# Editing a minibinder against a GNAT family N-acetyltransferase

The target was a GNAT family N-acetyltransferase from Enterobacteriaceae.

Target sequence: MSEFYSRAATVTDMPFIMGEFEDGARKGHFYEEILTSKVGKTFEQQLRLAIKTNEQGQYSGHFIYILLRRSDDKKVGLIWFCAALDPTGVPRLELRAVSVVKELRGKGYGSMLVSNMIA

Starting binder: MSFIEKLKEELKEKLKEAKNPEEAIEAIKEIIEKINESDEPFSEEEIKKLAKAIEELMEEVFNS

Co-folded model of the target and the binder:
Amino acid sequence: MSEFYSRAATVTDMPFIMGEFEDGARKGHFYEEILTSKVGKTFEQQLRLAIKTNEQGQYSGHFIYILLRRSDDKKVGLIWFCAALDPTGVPRLELRAVSVVKELRGKGYGSMLVSNMIA
Amino acid sequence: MSFIEKLKEELKEKLKEAKNPEEAIEAIKEIIEKINESDEPFSEEEIKKLAKAIEELMEEVFNS
């Protein structure tokens, strides 16, 4: 039996999602720019719109999933990937972010956030 | 079997063997990297189908 389960993110997950990104930024594992009010607000608004679009059954091009612990439904991780064009205009999947809460982390995998989210 | 089916089978096996969330996320990352490194250009519709397949495998493995 799986100890964990996953589901698509909803807008009610935004505090968890932003909390993980801000925590990563404060610890140097994510872009510090999201800690400024302007960049952080723009980032949150864009992500919230993508999640809301997905909730309505529409295509945002962003895929955000929450990993949960089955025993208590605690949110323990997230993954975000999107459909994007590479520099030559070819459609690709791009991994934007991954996070695993500190209590479940192994040797650093959950602290690696994808740098291309800012560039 | 097709390239896409081979990737889906590989992801399913890696997810079944994952012992923690970090290993599962790494498996998904590796599959995405293989898709991006492919010599085969994918249409926008094919990219949507690949994303959907990843979602379905995550649900199959984690929610079963």

All structures and outcomes here were computed rather than measured, with each effect drawn from a comparison of predicted interfaces.

## E22Q+I47E+M58Q+F62E

E22Q+I47E+M58Q+F62E, applied to the starting design, yielded a looser predicted binder. In the second helix, E22 had lain against target V100, R105 and Y109. In the third, I47 had touched target A83, P91, R92 and L93, and M58 had met target Y65. F62, in the tail, had rested on target F4, Y5 and L67.

The variant could not be placed reliably on the target. Making three hydrophobic side chains polar plausibly removed much of the grip, though no single edit could be blamed.

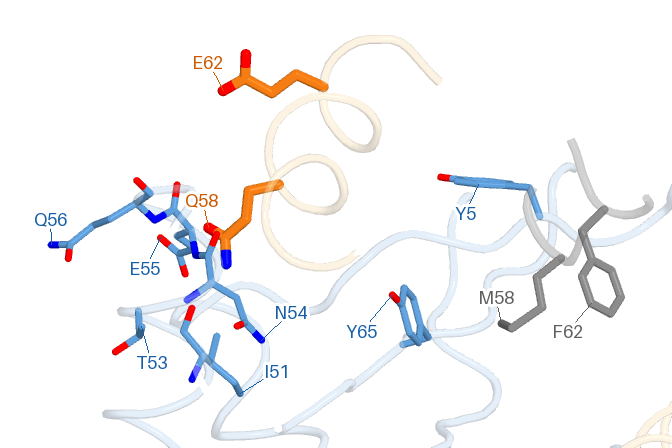
F62E and M58Q laid onto the earlier design's pose near target Y5, N54 and Y65, with old side chains gray, new ones orange and target residues blue. In every panel, a dashed line is a polar contact in that particular model; only those that persist from model to model count as bonds in the text.

## K29T+I32L+E59D+V61L

Predicted affinity decreased after K29T+I32L+E59D+V61L, with the starting design still the incumbent. In the second helix, K29 had leaned on target L95, and I32 on target F81, L93 and L95. E59 and V61, late in the third helix, had only grazed target S6 and S2, respectively.

No trustworthy pose emerged. Shortening K29 or reshaping I32 may have spoiled the fit to these hydrophobic strand residues, but the effects could not be separated.

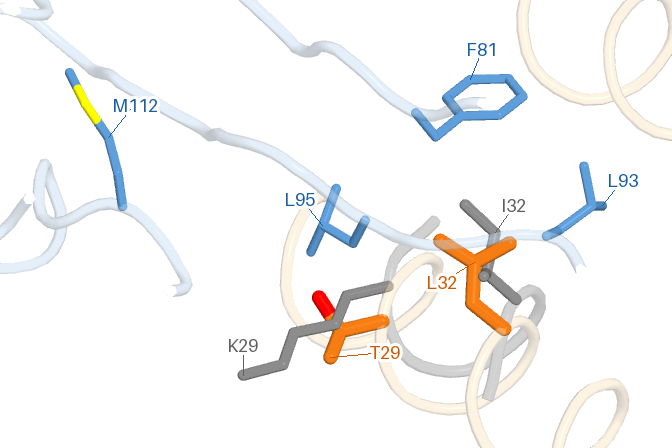
I32L and K29T beside target F81, L93, L95 and M112.

## E40L

The predicted affinity conferred by E40L roughly equaled the incumbent's. In the loop between the second and third helices, E40 had brushed target R92, and L40 hydrogen-bonded to it through the binder backbone. Such a bond needs no particular side chain, and the leucine found no hydrophobic partner. The edit was dropped.

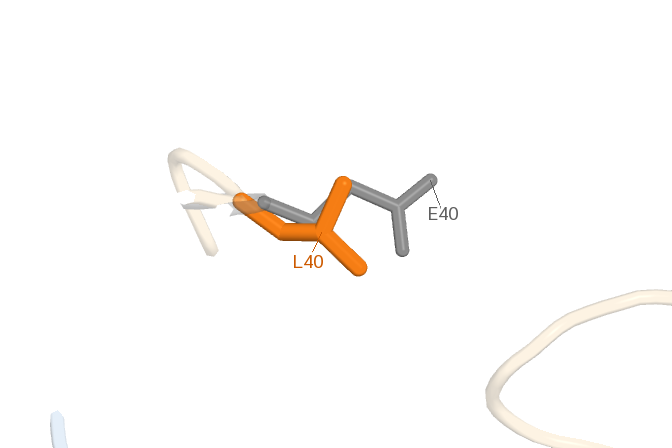
E40L, with no target residue close enough to be drawn.

## A51K

The A51K variant showed reduced binding in the prediction. A51, in the third helix, had sat against target F63, and with lysine there the binding pose became uncertain. Alanine lets a helix approach an aromatic ring closely, so a long, charged replacement probably lacked room.

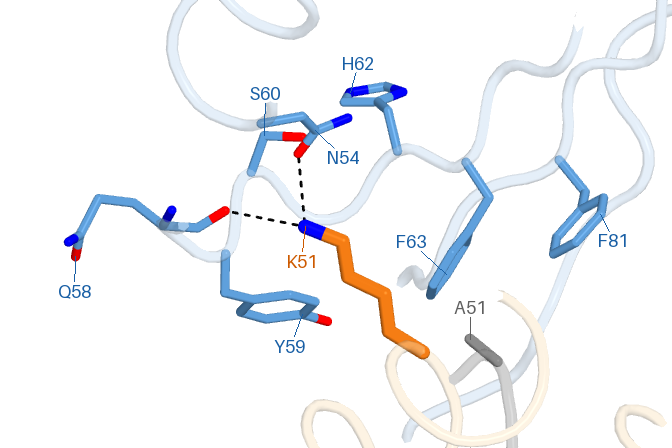
A51K near target Y59, F63 and F81.

## I47K

I47K yielded a binder predicted to be looser than the incumbent. The isoleucine had nestled among target A83, P91, R92 and L93, whereas the lysine variant had no dependable pose. This largely nonpolar site would likely offer little compensation for burying a charge, especially beside an arginine.

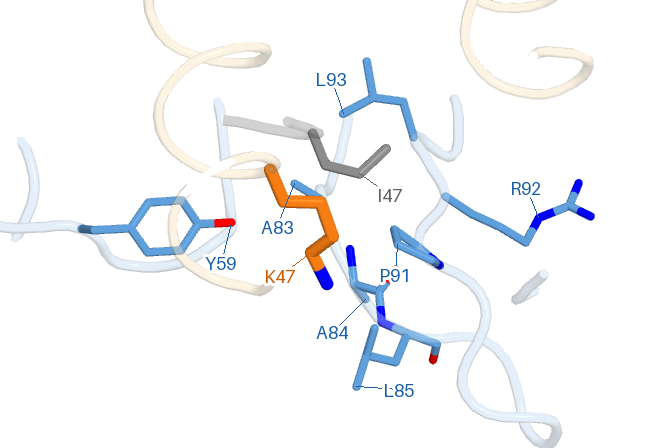
I47K among target A83, P91, R92 and L93.

## S64N

Predicted affinity was about maintained after S64N. The binder's last residue had skimmed target M1 and S2 as serine, and skimmed only S2 as asparagine. Exchanging small polar residues at a loosely engaged chain end seemed to matter little, and serine stayed.

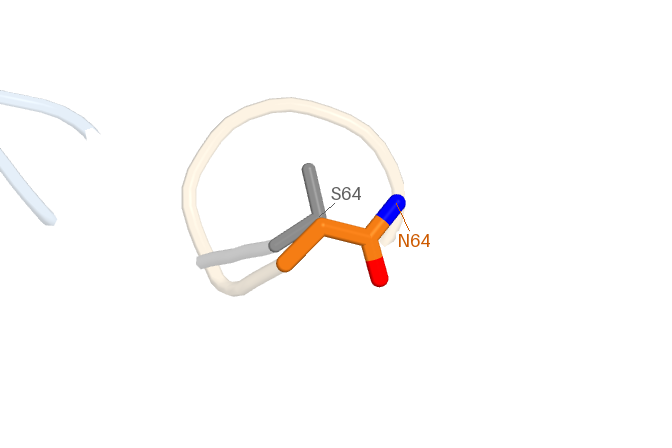
S64N, with no target residue within drawing range.

## E59D

The computed affinity with E59D was about level with the incumbent's. E59 had been in slight contact with target S6. The shorter D59 hydrogen-bonded to target Y65, while binder E55 lost its bond to that tyrosine, so one acid apparently stood in for another.

The edit was not kept, but its neutrality suggested that the earlier predicted loss with K29T+I32L+E59D+V61L involved the other edits.

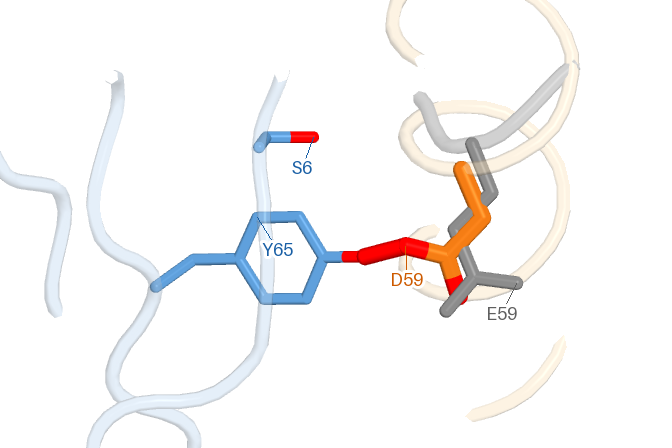
E59D with target S6 and Y65.

## K29L

The K29L variant showed essentially unchanged predicted binding. Leucine rested on target L95 just as lysine had, suggesting that the lysine's hydrocarbon stem already did this job. Elsewhere, binder E22 reached target K107 and the E40 backbone bonded to target R92, with no evident benefit. The starting design remained the incumbent.

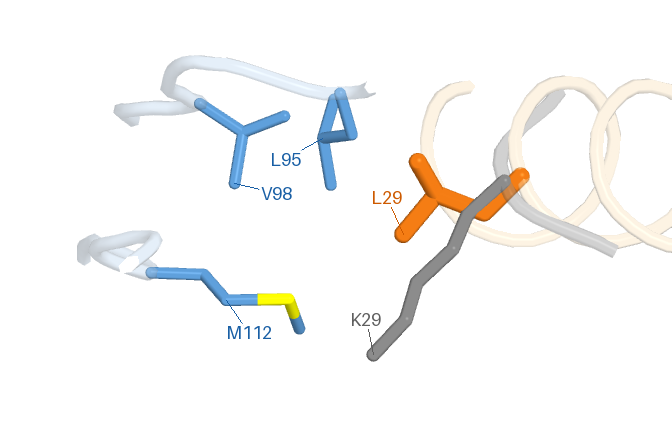
K29L near target L95, V98 and M112.

## N20D

N20D yielded a tighter predicted binder and became the incumbent. Neither residue kept steady contact with the target from this loop position just before the second helix. The backbone bond from binder E40 to target R92 appeared, but it had also appeared with K29L, so the contacts did not explain the gain. Aspartate often stabilizes the start of a helix, which is one possible reason.

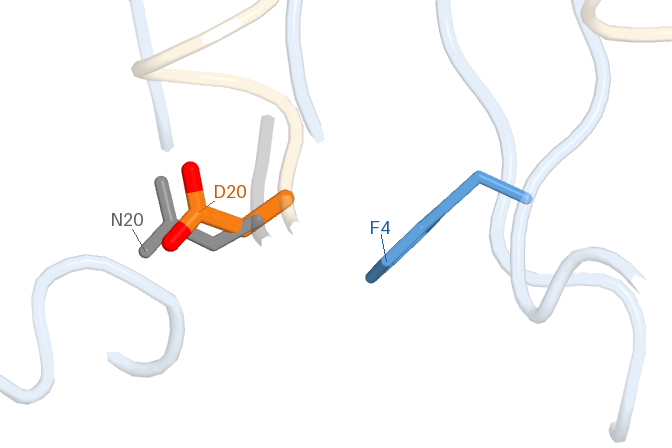
N20D with target F4.

## E55Y

Relative to the N20D incumbent, predicted affinity decreased with E55Y. E55, in the third helix, had lain against target F63, while the tyrosine lay against target Y65 instead. Binder E22 gained a hydrogen bond to the backbone of target Y109, and binder E40 lost its bond to target R92. The bulky ring may have fitted between the two target aromatics less well than flexible glutamate.

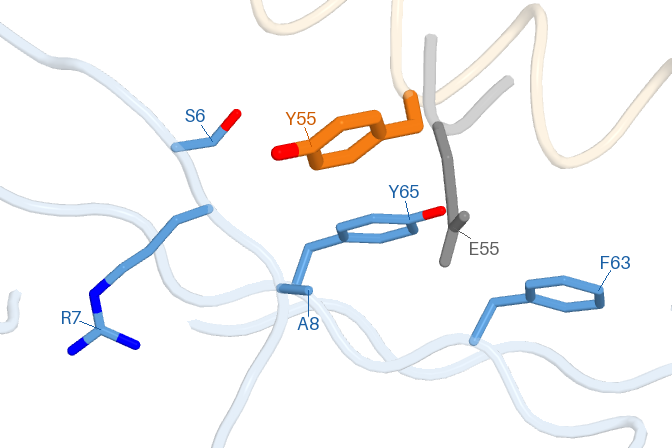
E55Y near target S6, F63 and Y65.

## E22N+I47V+A51D+N63F

The predicted affinity conferred by E22N+I47V+A51D+N63F trailed the incumbent's by a wide margin. E22 had touched target V100 and R105, I47 had occupied its site by target P91, and A51 had met target F63 and L93. In the tail, N63 had hydrogen-bonded to the backbone of target S6.

The variant had no credible pose. A charge at binder position 51 was a reasonable suspect, given A51K, but the other edits also shortened contacting side chains or removed a hydrogen-bonding group.

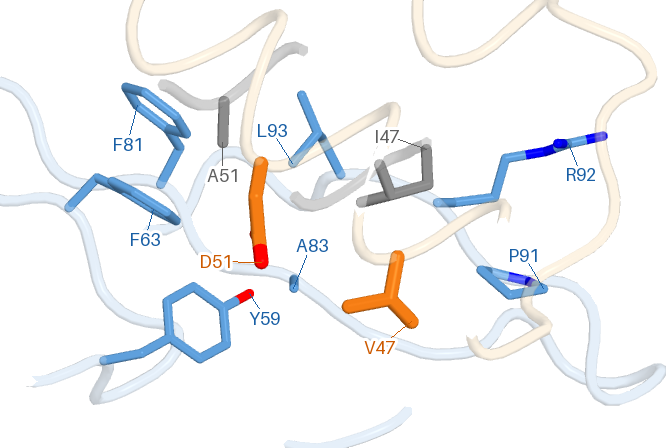
A51D and I47V laid onto the earlier design's pose near target F63, F81, P91 and L93.

## K19E

The K19E variant showed about the same predicted binding as the incumbent. This residue, in the loop before the second helix, had no lasting target contact with either charge, which probably explained the indifference. The edit was not adopted on its own.

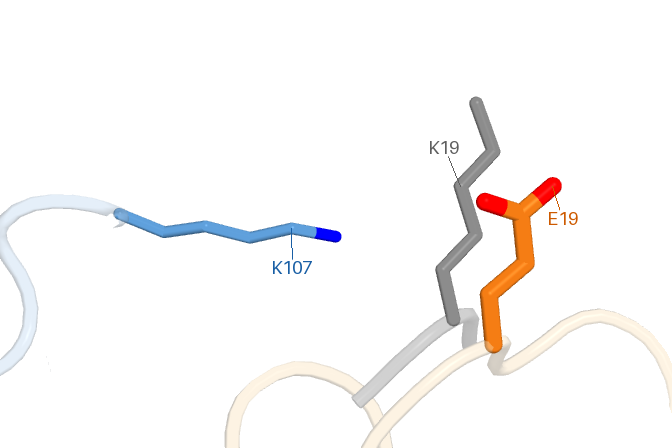
K19E with target K107.

## K19E+K29R+K52F+E59K

Together, K19E+K29R+K52F+E59K yielded a tighter predicted binder, and all four edits entered the incumbent. E19 now grazed target M1 and F4, and R29 kept the lysine's contact with target L95. In the third helix, K52 had scarcely reached target F63, whereas F52 lay against both Y59 and F63. K59 gave up the hydrogen bond that E59 had been making to target Y65 in the N20D design.

Binder E22 also gained bonds to the backbone of target G106 and K107, while binder S38 and E40 lost theirs to target R92. The new aromatic packing was an attractive explanation, but K52F was never tested alone.

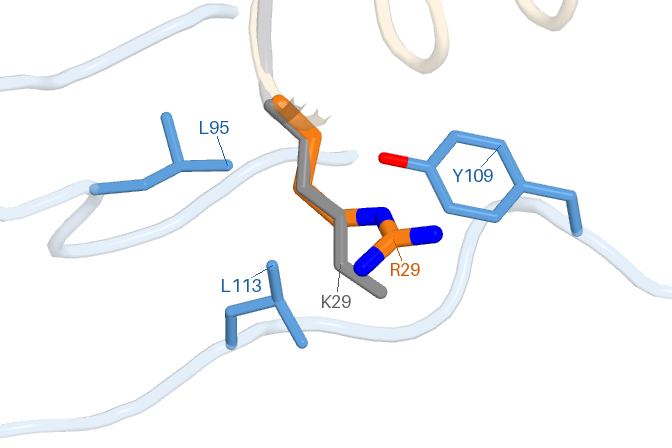
K29R near target L95, Y109 and L113.

## F62L

Predicted affinity increased greatly with F62L, which was carried forward. F62 had touched target M1, Y5, S6 and L67, with a backbone hydrogen bond to target R70. L62 instead lay along target F4, Y5 and S6, and bonded backbone to backbone with S6.

Binder N63 took over the bond to R70, S64 settled on target Y5, and A24 met target F4, although E22 lost its contacts with target R105, G106 and K107. The smaller, still hydrophobic side chain probably let the tail align with the target's first strand.

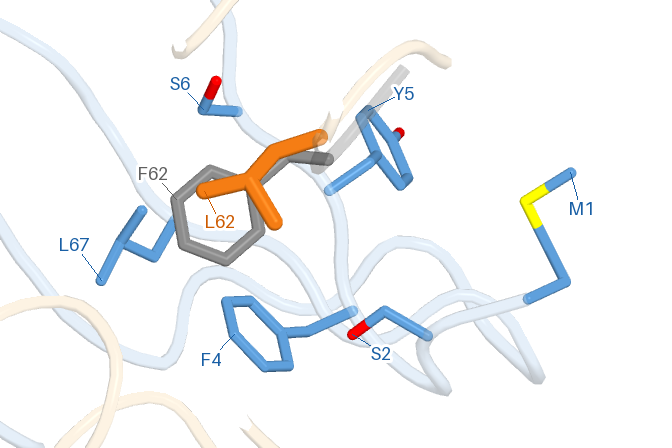
F62L beside target F4, Y5, S6 and L67.

## K48V

The predicted affinity conferred by K48V roughly matched that of the F62L incumbent. Lysine and valine both leaned on target Y59 from the third helix, suggesting that a modest hydrocarbon surface sufficed. Binder I35 gained contact with target L93 and E22 bonded to the backbone of target G106, while L62 stopped packing against target S6. Lysine was retained.

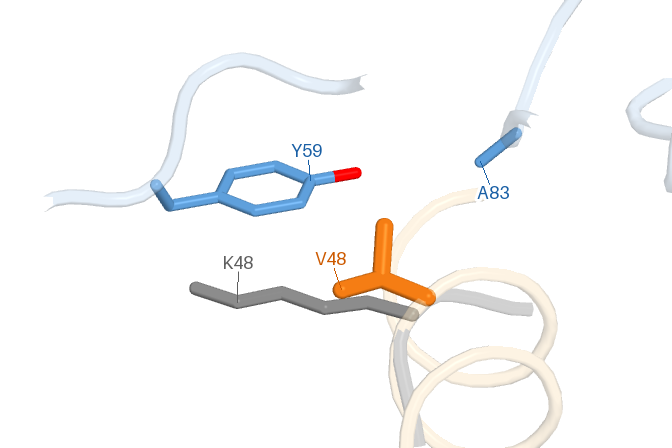
K48V with target Y59 and A83.

## I47L

The I47L variant showed sharply reduced predicted binding. Leucine kept the contacts with target P91, R92 and L93 but missed A83. Farther off, binder L62 lost its packing on target Y5 and a hydrogen bond to S6, while E22 gained a bond to the backbone of target K107.

Leucine branches one carbon farther out than isoleucine, and that difference may have shifted the third helix enough to disturb the tail. The edit was dropped.

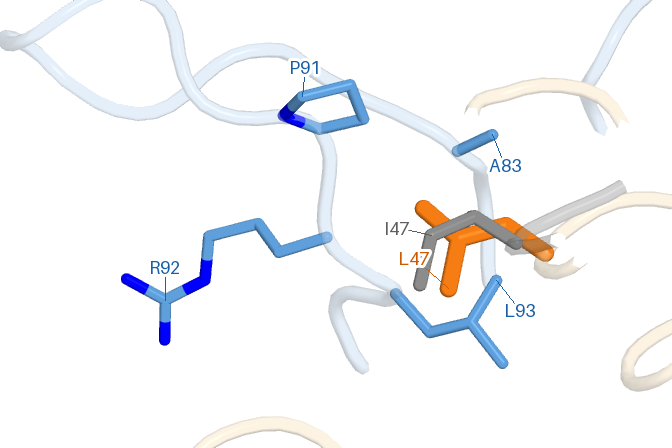
I47L among target A83, P91, R92 and L93.

## What this target wants from a binder

The best design carried K19E+N20D+K29R+K52F+E59K+F62L. It was predicted to bind far better than the start, with a confidently modelled interface.

Final binder: MSFIEKLKEELKEKLKEAEDPEEAIEAIREIIEKINESDEPFSEEEIKKLAFAIEELMKEVLNS

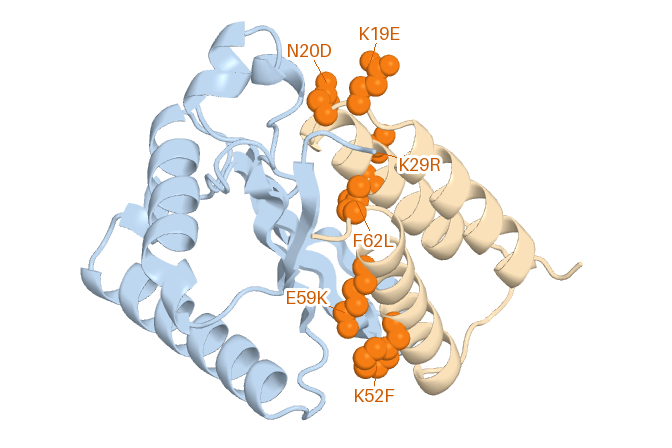
The whole final complex, with the target pale blue, the binder pale orange and side chains that differ from the start as orange spheres.

The predictions favored hydrophobic side chains closely fitted to the target's strands. Binder position 47 preferred isoleucine against target A83, P91, R92 and L93, and position 51 preferred small alanine against target F63. At position 62, leucine did much better than phenylalanine, with the binder backbone bonded to target S6.

The modelled interface also relied on binder I25 against target L67, I79 and V98, I32 and I54 against target F81, and M58 against target Y65, though none was varied alone. Aspartate was favored at binder position 20, glutamate over tyrosine at 55, and phenylalanine at 52 as part of a group. Positions 29 and 48 accepted either a charged residue with a hydrocarbon stem or an aliphatic one, and 19, 40, 59 and 64 tolerated the single edits tried.

The predictions argued against charge at binder positions 47 and 51, against stripping several hydrophobic contacts at once, and against treating leucine as interchangeable with isoleucine at position 47.